# Tuning an antibody Fv against an adenylate-forming enzyme

The starting design is an antibody Fv that sits against a class I adenylate-forming enzyme family protein from Pseudomonadota, possibly a single domain of it. All structures here are predicted, and the binding outcomes are computed from their interfaces rather than measured.

Target sequence: MDANGLLHLRDRTSDMIISGGYNVYPREVEDALITHPAVLEVAVVGLPDDKWVEAVTAVVVLRAGQAATDVELIAHVAAGIASYKKPHRIVFAEAIPKTAVGKLDRKRLKAQLLV

Starting Fv: VH: EVQLQQSGAELVKPGASVKLSCTASGFGVLLSSIHWVKQRPEQGLEWIGRILLSDGDTKYDPKFQGKATITADTSSNTAYLQLSSLTSEDTAVYYCARDRNFQYWGQGTTLTVSS VL: DIVLTQSQKFMSTSVGDRVSVTCKASQNIGKALAWYQQKPGQSPKALIYSATRRASGVPDRFTGSGSGTDFTLTISNVQSEDLAEYFCQQYSSYPYTFGGGTKLEIK

Folding the sequences together gives this model.
């Protein structure tokens, strides 16, 4: 639990990313990224990584007519929350899969990236 | 490696319909959009529309509504362009391209509409 | 519809030169502009996206600049293989649109 304990209540423990020995909750990173004006949608997943065990990976859909670099977005998160929670990688996407009720589907997203 | 493989050349009669295909592969393909572009000799490039492979959502240039229908089969990562009521004005090379910034292009499919 | 104007239809240059291809948008499109190269008989190839970012595998001599309405593709140290037609394209709003193209001839 952090200063915004309700954020952890909204994430399932199975969604937690263990990166470099730290626990990283996707929703906290997503909430930081969504404040960037170019970001329309974001979902954060852990992908297998030789250095980190799981690399914190943010999949970002940009707003129409907007541009942002991966470096800019990573710096945006690092400025807002702890450095070890920043994404190691940004993947730009055209759409992020949704569940039947319209929520972002991180499990399906992760599976689609590992193919 | 991202690849877009298009179906072969078509020779069809006026008034008929044709269905062109574009099979996508590579990293993040299920998060992508497939766009269709028409090129006639000396007439440059015209965007027809696009489909999101995630949910089949489409957008069209109004000039092609009623002429073009874009569909997809997500099990095969294949987008289709169906052109109806063919006339000589439909004779062109048709390209598919991946994502809003068209980072990847197919090899093109030549359609000839002739009596 | 957003109109993209490439005022130079033809340009002629020599190997080693620097050339600039321009593209003007009829309204502000931010940085949602791409540049493509099309050699005779080939598919278009991505050069630049987001107005300034080189696509993978594109030589450093290709640079994009601009934002809003005025955009430029600059080719420094032109090579003989740069003989092609160059198109700009906006992806700010539907329908997406292309410039009319600029044919570059190499002497």
């Amino acid at each position: 639990m952090d200063a915004n304990g309700l954020l952890h209540l909204r994430d399932r423990t199975s969604d937690m990313i263990i990166s470099g020995g730290y626990n990283v909750y996707p929703r906290e990173v997503e909430d930081a990224l969504i404040t960037h004006p170019a970001v329309l949608e974001v979902a954060v997943v852990g992908l297998p990584d030789d250095k980190w065990v799981e690399a914190v990976t943010a999949v970002v859909v940009l707003r129409a007519g907007q541009a942002a670099t991966d470096v800019e977005l990573i710096a945006h998160v690092a400025a807002g929350i702890a450095s070890y929670k920043k994404p190691h990688r940004i993947v730009f996407a055209e759409a992020i899969p949704k569940t039947a009720v319209g929520k972002l589907d991180r499990k399906r997203l992760k599976a689609q990236l590992l193919v | 490696e991202v690849q877009l493989q298009q179906s072969g050349a078509e020779l069809v009669k006026p008034g008929a319909s044709v269905k062109l295909s574009c099979t996508a592969s590579g990293f993040g393909v299920l998060l992508s959009s497939i766009h269709w572009v028409k090129q006639r000799p000396e007439q440059g490039l015209e965007w027809i529309g696009r489909i999101l492979l995630s949910d089949g959502d489409t957008k069209y240039d109004p000039k092609f509504q009623g002429k073009a229908t874009i569909t997809a089969d997500t099990s095969s990562n294949t987008a289709y362009l169906q052109l109806s009521s063919l006339t000589s004005e439909d004779t062109a090379v048709y390209y598919c391209a991946r994502d809003r910034n068209f980072q990847y292009w197919g090899q093109g499919t030549t359609l000839t509409v002739s009596s | 519809d957003i109109v993209l104007t490439q005022s130079q239809k033809f340009m002629s240059t020599s190997v080693g030169d620097r050339v600039s291809v321009t593209c003007k948008a009829s309204q502000n499109i931010g940085k949602a502009l791409a540049w493509y190269q099309q050699k005779p008989g080939q598919s278009p190839k991505a050069l630049i996206y987001s107005a300034t970012r080189r696509a993978s595998g594109v030589p450093d001599r290709f640079t994009g600049s601009g934002s809003g309405t005025d955009f430029t593709l600059t080719i420094s140290n032109v090579q003989s293989e740069d003989l092609a037609e160059y198109f700009c394209q906006q992806y700010s709003s539907y329908p997406y649109t292309f410039g009319g193209g600029t044919k570059l001839e190499i002497k």

Binder residues carry H: or L: for the heavy or light chain, and target residues have no prefix. Numbering is sequential along each chain.

The heavy chain makes most of the contact. In CDR-H1, H:F27 rests against V91 and L113, H:L30 against Q112, and H:L31 against A93, L109 and L113. The H:L31 backbone also hydrogen-bonds to the backbone of the target loop at E94 and A95. Around E94 gather H:S33, H:D99 and H:R100, while in the light chain L:A32 meets G65.

Each variant is compared with the reference, the best design up to that point.

## H:D99A

H:D99, in CDR-H3, lies against E94, putting like charges close together. Changing it to alanine makes predicted binding far weaker. The model cannot place this variant with confidence, so there are no new contacts to read. Relieving the repulsion is apparently not enough here, and the reason is unclear.

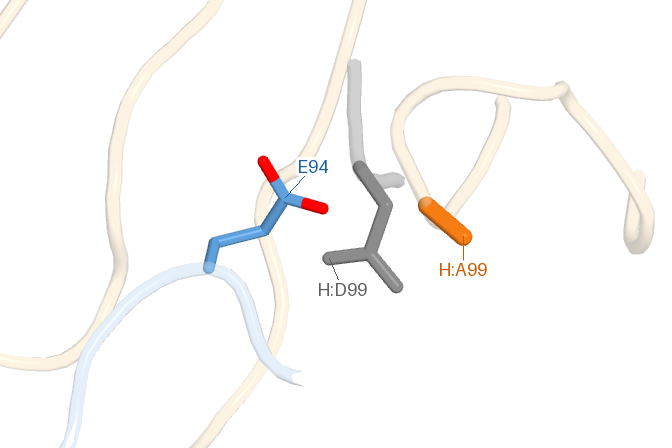
H:D99A beside E94, with the old side chain gray, the new one orange and target residues blue. In every panel, a dashed line is a polar contact in that particular model; only those that persist from model to model count as bonds in the text.

## H:L52R

H:L52, in CDR-H2, only grazes E94 and A95. Swap in arginine and the Fv ends up a weaker binder in the prediction. H:R52 lies against E94 without forming a salt bridge. H:S33 loses its hydrogen bond to E94, and H:R100 trades its bond to the L62 backbone for one to Q66. The long side chain probably disturbs the arrangement around the glutamate.

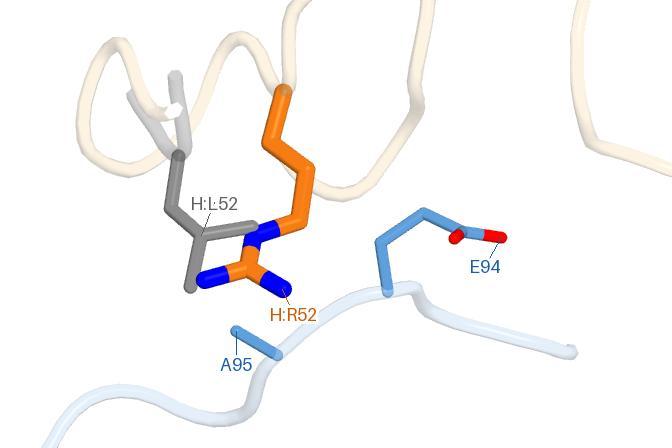
H:L52R with target residues E94 and A95.

## H:D99F

Here the aspartate next to E94 becomes a large aromatic residue. Set against the reference, the H:D99F variant is a weaker predicted binder. The ring contacts E94, but the hydrogen bond from H:S33 is lost, suggesting that bulk here crowds out a useful polar partner.

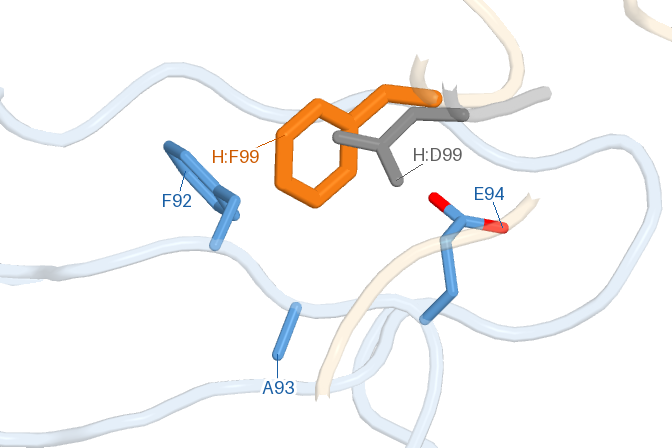
H:D99F with F92, A93 and E94.

## H:R100L

H:R100 forms a salt bridge with E94, bonds to it through its own backbone, and reaches across to the L62 backbone. With leucine in its place, the computed affinity comes out far behind. No reliable pose emerges. Leucine has neither the charge nor the side-chain hydrogen-bond donors of arginine, so the link between these two target segments probably fails.

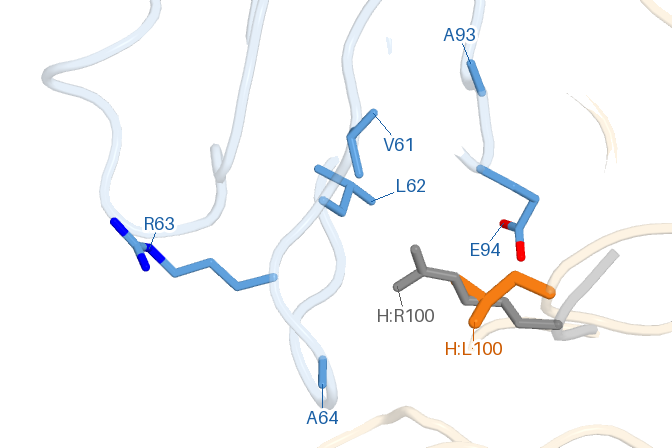
H:R100L laid onto the earlier design's pose, with V61 through A64, A93 and E94.

## H:L31F

H:L31 nestles among A93, L109 and L113 while its backbone pairs with E94 and A95. In the model, phenylalanine seems to hurt binding. The ring keeps those side-chain contacts and adds Q112, but the backbone bond to A95 disappears. The larger residue likely pushes the main chain away from its partner.

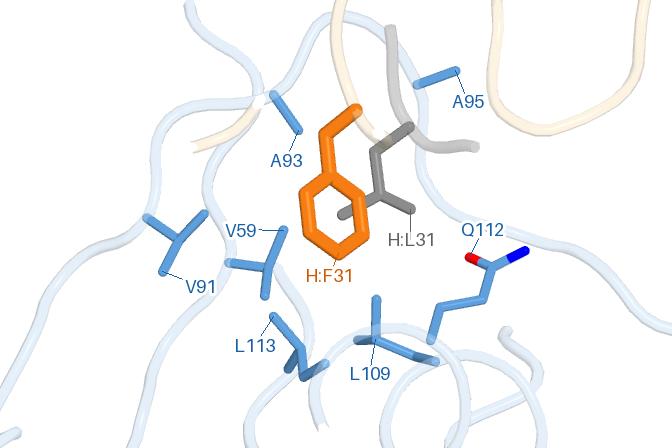
H:L31F among A93, A95, L109, Q112 and L113.

## H:S32Y

H:S32, in CDR-H1, makes only glancing contact with E94. The predicted verdict on tyrosine is improved binding, and this variant becomes the reference.

H:Y32 lies against A93, and the loop's contacts shift. H:V29 and H:L30 gain backbone hydrogen bonds to Q112, H:L31 exchanges A93 for P97, and H:F27 leaves V91 and L113. The ring plausibly fills space that serine left empty and seats the loop better against the target helix.

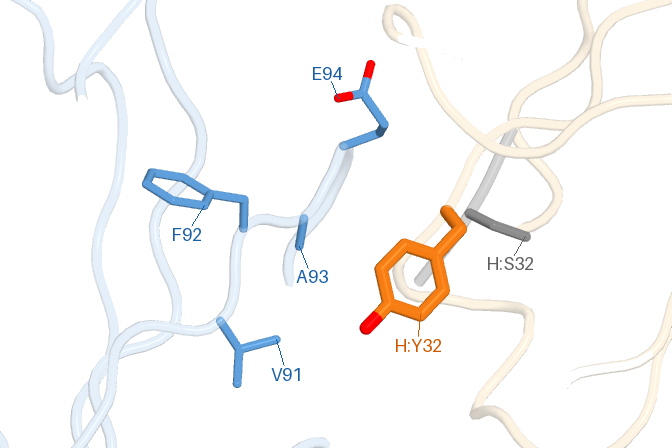
H:S32Y with V91, F92, A93 and E94.

## H:D99A with H:Y32 in place

H:D99 still sits against the like-charged E94. In this background, alanine makes predicted binding stronger, and the mutation is kept.

H:A99 has no persistent target contact. H:L52 settles against E94, while H:R100 loses its salt bridge and its bonds to the L62 and R63 backbone. Relief of charge repulsion may outweigh those losses. Since the same mutation fares so poorly in the starting design, I suspect the tyrosine steadies the pose enough for that relief to count.

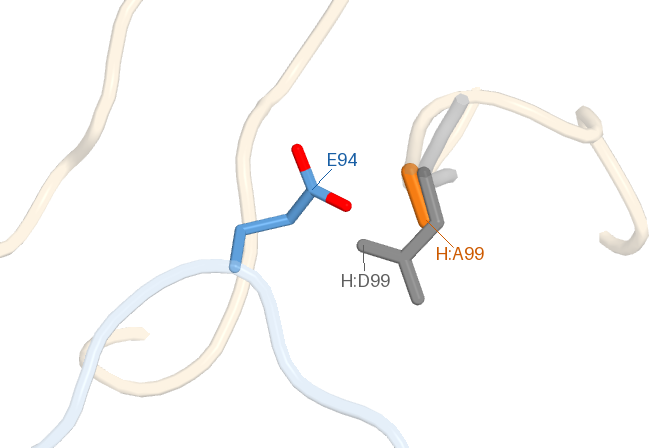
H:D99A in the H:Y32 background, beside E94.

## L:G30D

L:G30, in CDR-L1, has no lasting contact with the target. Swap in aspartate and the Fv is predicted to bind just like the reference. The new side chain finds no partner either, which fits the neutral result, and the glycine stays.

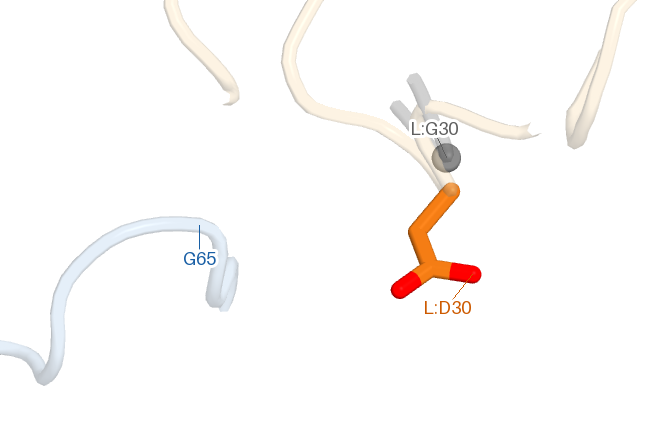
L:G30D with target residue G65.

## H:Q103D

H:Q103, in CDR-H3, also lies clear of the target. The H:Q103D variant is a stronger predicted binder than the reference and replaces it. The aspartate makes no target contact, but H:R100 gains a backbone hydrogen bond to E94, while H:L31 loses touch with L109. An indirect effect on the shape of CDR-H3 is possible, though the contacts do not establish it.

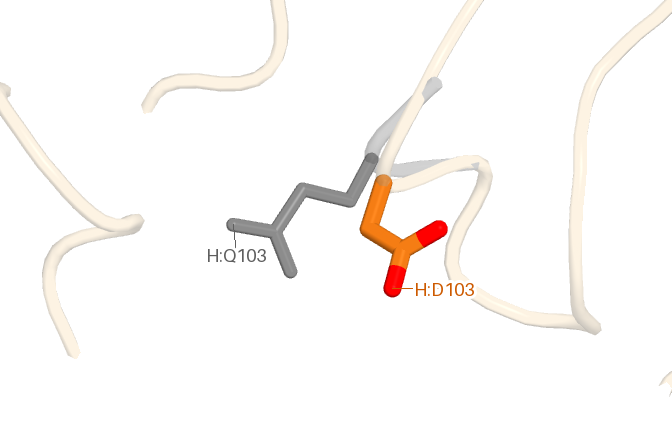
H:Q103D, with no target residue close enough to be drawn.

## H:L52D

H:L52 now rests against both E94 and A95. The computed affinity of the aspartate variant comes out behind. H:D52 merely brushes A95, and H:S33 and H:R100 lose their hydrogen bonds to E94, despite some added packing nearby. An acid beside E94 is a poor match, but arginine also costs a bond from H:S33, so the site may simply suit a moderate, uncharged side chain.

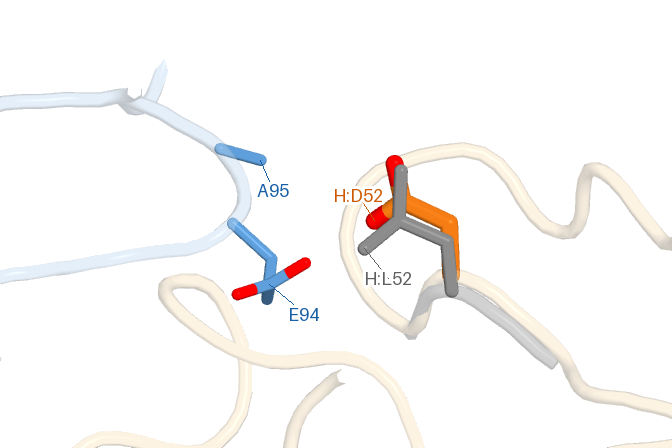
H:L52D with E94 and A95.

## H:F27L

By this stage H:F27 just skims V115, the target's last residue. Leucine seems to hurt modelled binding. It makes fuller contact with V115, and H:L31 and H:Y32 gain some packing. However, H:L31 loses L113, H:L52 loses E94, and H:R100 loses a bond to the Q66 backbone. The phenylalanine may matter more for shaping CDR-H1 than for touching the target.

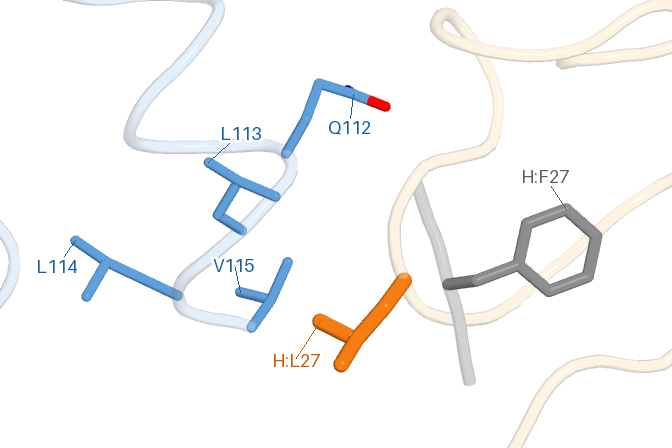
H:F27L with Q112, L113, L114 and V115.

## L:G30D, L:R53Y and L:S92L

This variant changes all three light-chain CDRs. L:G30 is out of contact, L:R53 lies against T69 and forms a salt bridge with D70, and L:S92 grazes G65. The computed verdict is improved binding, and all three mutations carry forward.

L:D30 now meets G65, L:Y53 lies along A67, A68 and T69, and L:L92 covers A64. L:K31 gains a backbone-to-backbone bond with G65. In the heavy chain, H:R100 switches from the Q66 backbone to that of L62, and the contacts of H:L31 with L113 and H:L52 with E94 go. This alanine-rich target loop plausibly suits broad nonpolar contact, even at the cost of a salt bridge, but no single mutation can take the credit.

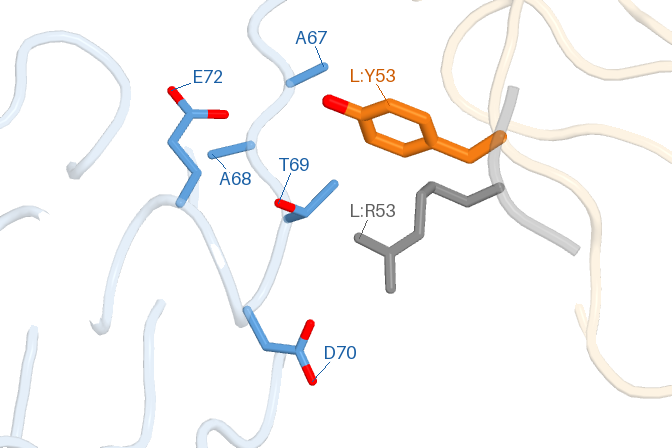
L:R53Y with A67, A68, T69, D70 and E72.

## L:D30N

L:D30 sits against G65. Replacing it with the neutral asparagine makes predicted binding no different, so the reference stands. The G65 contact remains, although the backbone bond from L:K31 is lost. Neither that bond nor the negative charge appears essential.

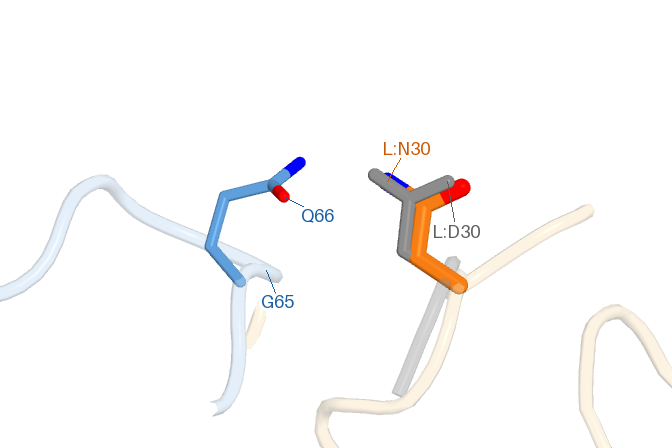
L:D30N with G65 and Q66.

## H:S54A

H:S54, in CDR-H2, lightly touches A95. Swap in alanine and the Fv is expected to bind much like the reference. The same faint contact persists, suggesting that the hydroxyl adds little, and the serine stays.

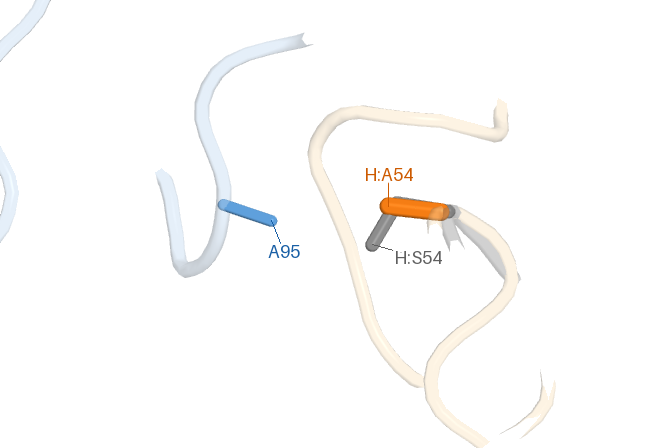
H:S54A beside A95.

## L:D30I

Here the aspartate against G65 becomes a branched, nonpolar residue. The L:D30I variant is, by prediction, an equivalent binder, and the reference is unchanged. Like asparagine, isoleucine keeps the G65 contact while the L:K31 backbone bond goes. The position appears indifferent to side-chain chemistry.

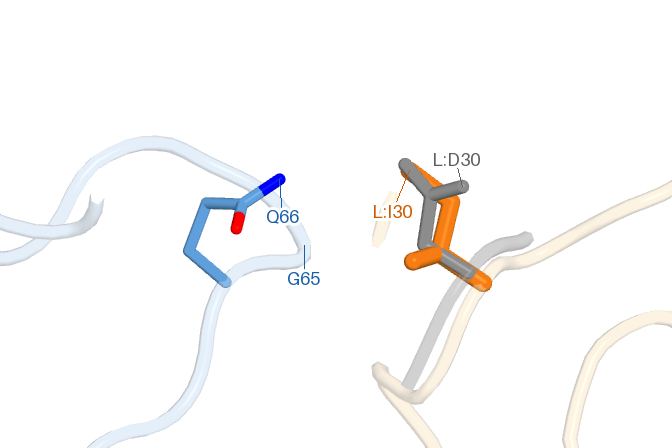
L:D30I with G65 and Q66.

## H:Y32G

In the current reference, H:Y32 hydrogen-bonds to the backbone of F92. The predicted affinity of the glycine variant comes out far behind, and the model finds no dependable placement for the Fv. Glycine removes both ring and hydroxyl and makes the main chain more flexible, which probably unseats CDR-H1.

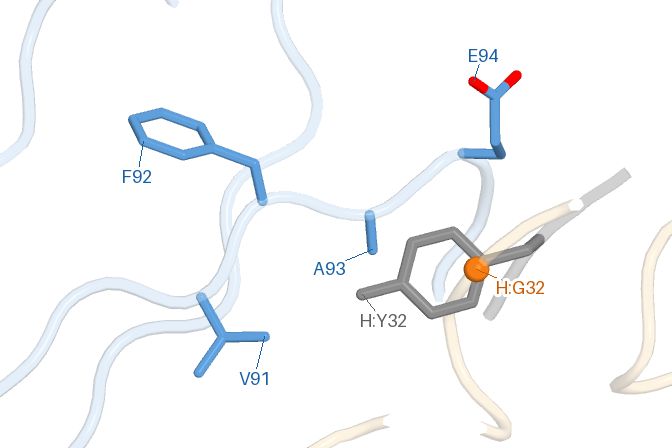
H:Y32G with V91, F92, A93 and E94.

## H:S54F, H:A99R and L:D30N

H:S54 grazes A95, H:A99 grazes E94, and L:D30 rests against G65. Together, the three mutations seem to hurt predicted binding.

H:F54 reaches P97 and K98, and H:R99 lies against F92 and E94 without forming a salt bridge. L:N30 keeps G65, and the L:K31 backbone bond is again lost. Because L:D30N alone is neutral, suspicion falls on the larger heavy-chain residues, though their effects cannot be separated.

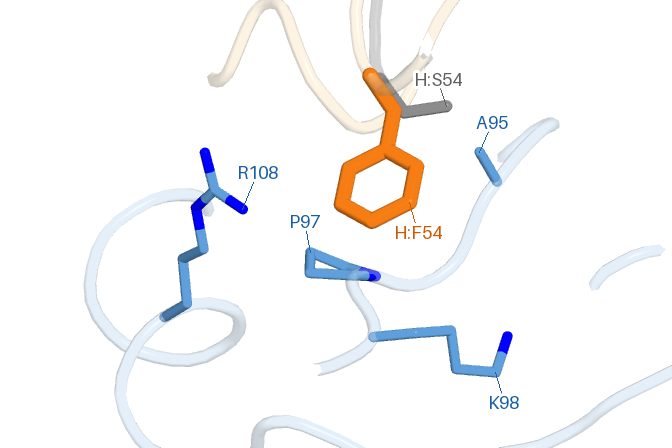
H:S54F with A95, P97, K98 and R108.

## H:Y32E

This mutation replaces the tyrosine bonded to the F92 backbone with an acid. The predicted verdict is greatly reduced binding.

H:E32 only brushes F92 and E94. H:S33 loses its backbone bond to E94, H:L52 leaves A95, and L:Y53 leaves A68; extra packing around E94 does not compensate. A carboxylate cannot donate a hydrogen bond as tyrosine does, and it may repel E94. Taken with serine and glycine, this suggests that the site favors a large aromatic residue able to reach the target backbone.

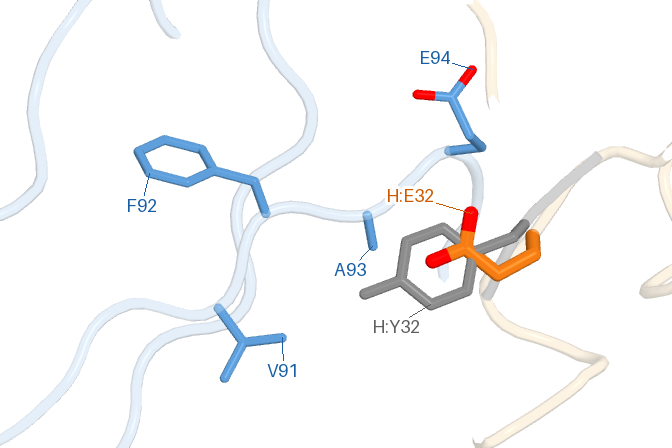
H:Y32E with V91, F92, A93 and E94.

## The final design

The best design carries H:S32Y, H:D99A, H:Q103D, L:G30D, L:R53Y and L:S92L. It is predicted to bind far better than the starting Fv, and its interface is modelled with confidence.

Final Fv: VH: EVQLQQSGAELVKPGASVKLSCTASGFGVLLYSIHWVKQRPEQGLEWIGRILLSDGDTKYDPKFQGKATITADTSSNTAYLQLSSLTSEDTAVYYCARARNFDYWGQGTTLTVSS VL: DIVLTQSQKFMSTSVGDRVSVTCKASQNIDKALAWYQQKPGQSPKALIYSATYRASGVPDRFTGSGSGTDFTLTISNVQSEDLAEYFCQQYLSYPYTFGGGTKLEIK

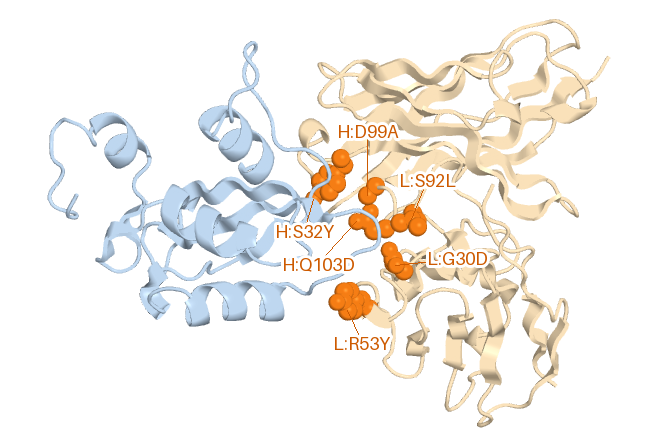
The final complex, with the target pale blue, the binder pale orange and the side chains that differ from the start as orange spheres.

## What this target wants

The predictions favor a binder that hydrogen-bonds to the target's exposed backbone from F92 to A95 and gives E94 polar partners. CDR-H1 does much of this work. It calls for tyrosine at H:32 to reach F92, and for leucine rather than phenylalanine at H:31 to preserve backbone pairing with E94 and A95. H:S33 bonds to E94, while the H:V29 and H:L30 backbones hold Q112. Phenylalanine is preferred to leucine at H:27.

Around E94, the models favor arginine at H:100, which also reaches the L62 backbone, and leucine at H:52. Alanine is preferred at H:99, but it helps only once H:Y32 is present. Aspartate at H:103 seems to help from outside the interface.

Along the loop from A64 to T69, the favored combination includes tyrosine at L:53 and leucine at L:92. L:30 tolerates varied side chains, and H:54 accepts serine or alanine.

The predictions argue against an acid or glycine at H:32, either charge at H:52, bulk at H:99, and a nonpolar replacement for H:R100. Added contact is a poor bargain when it disturbs the hydrogen bonds around E94 and A95.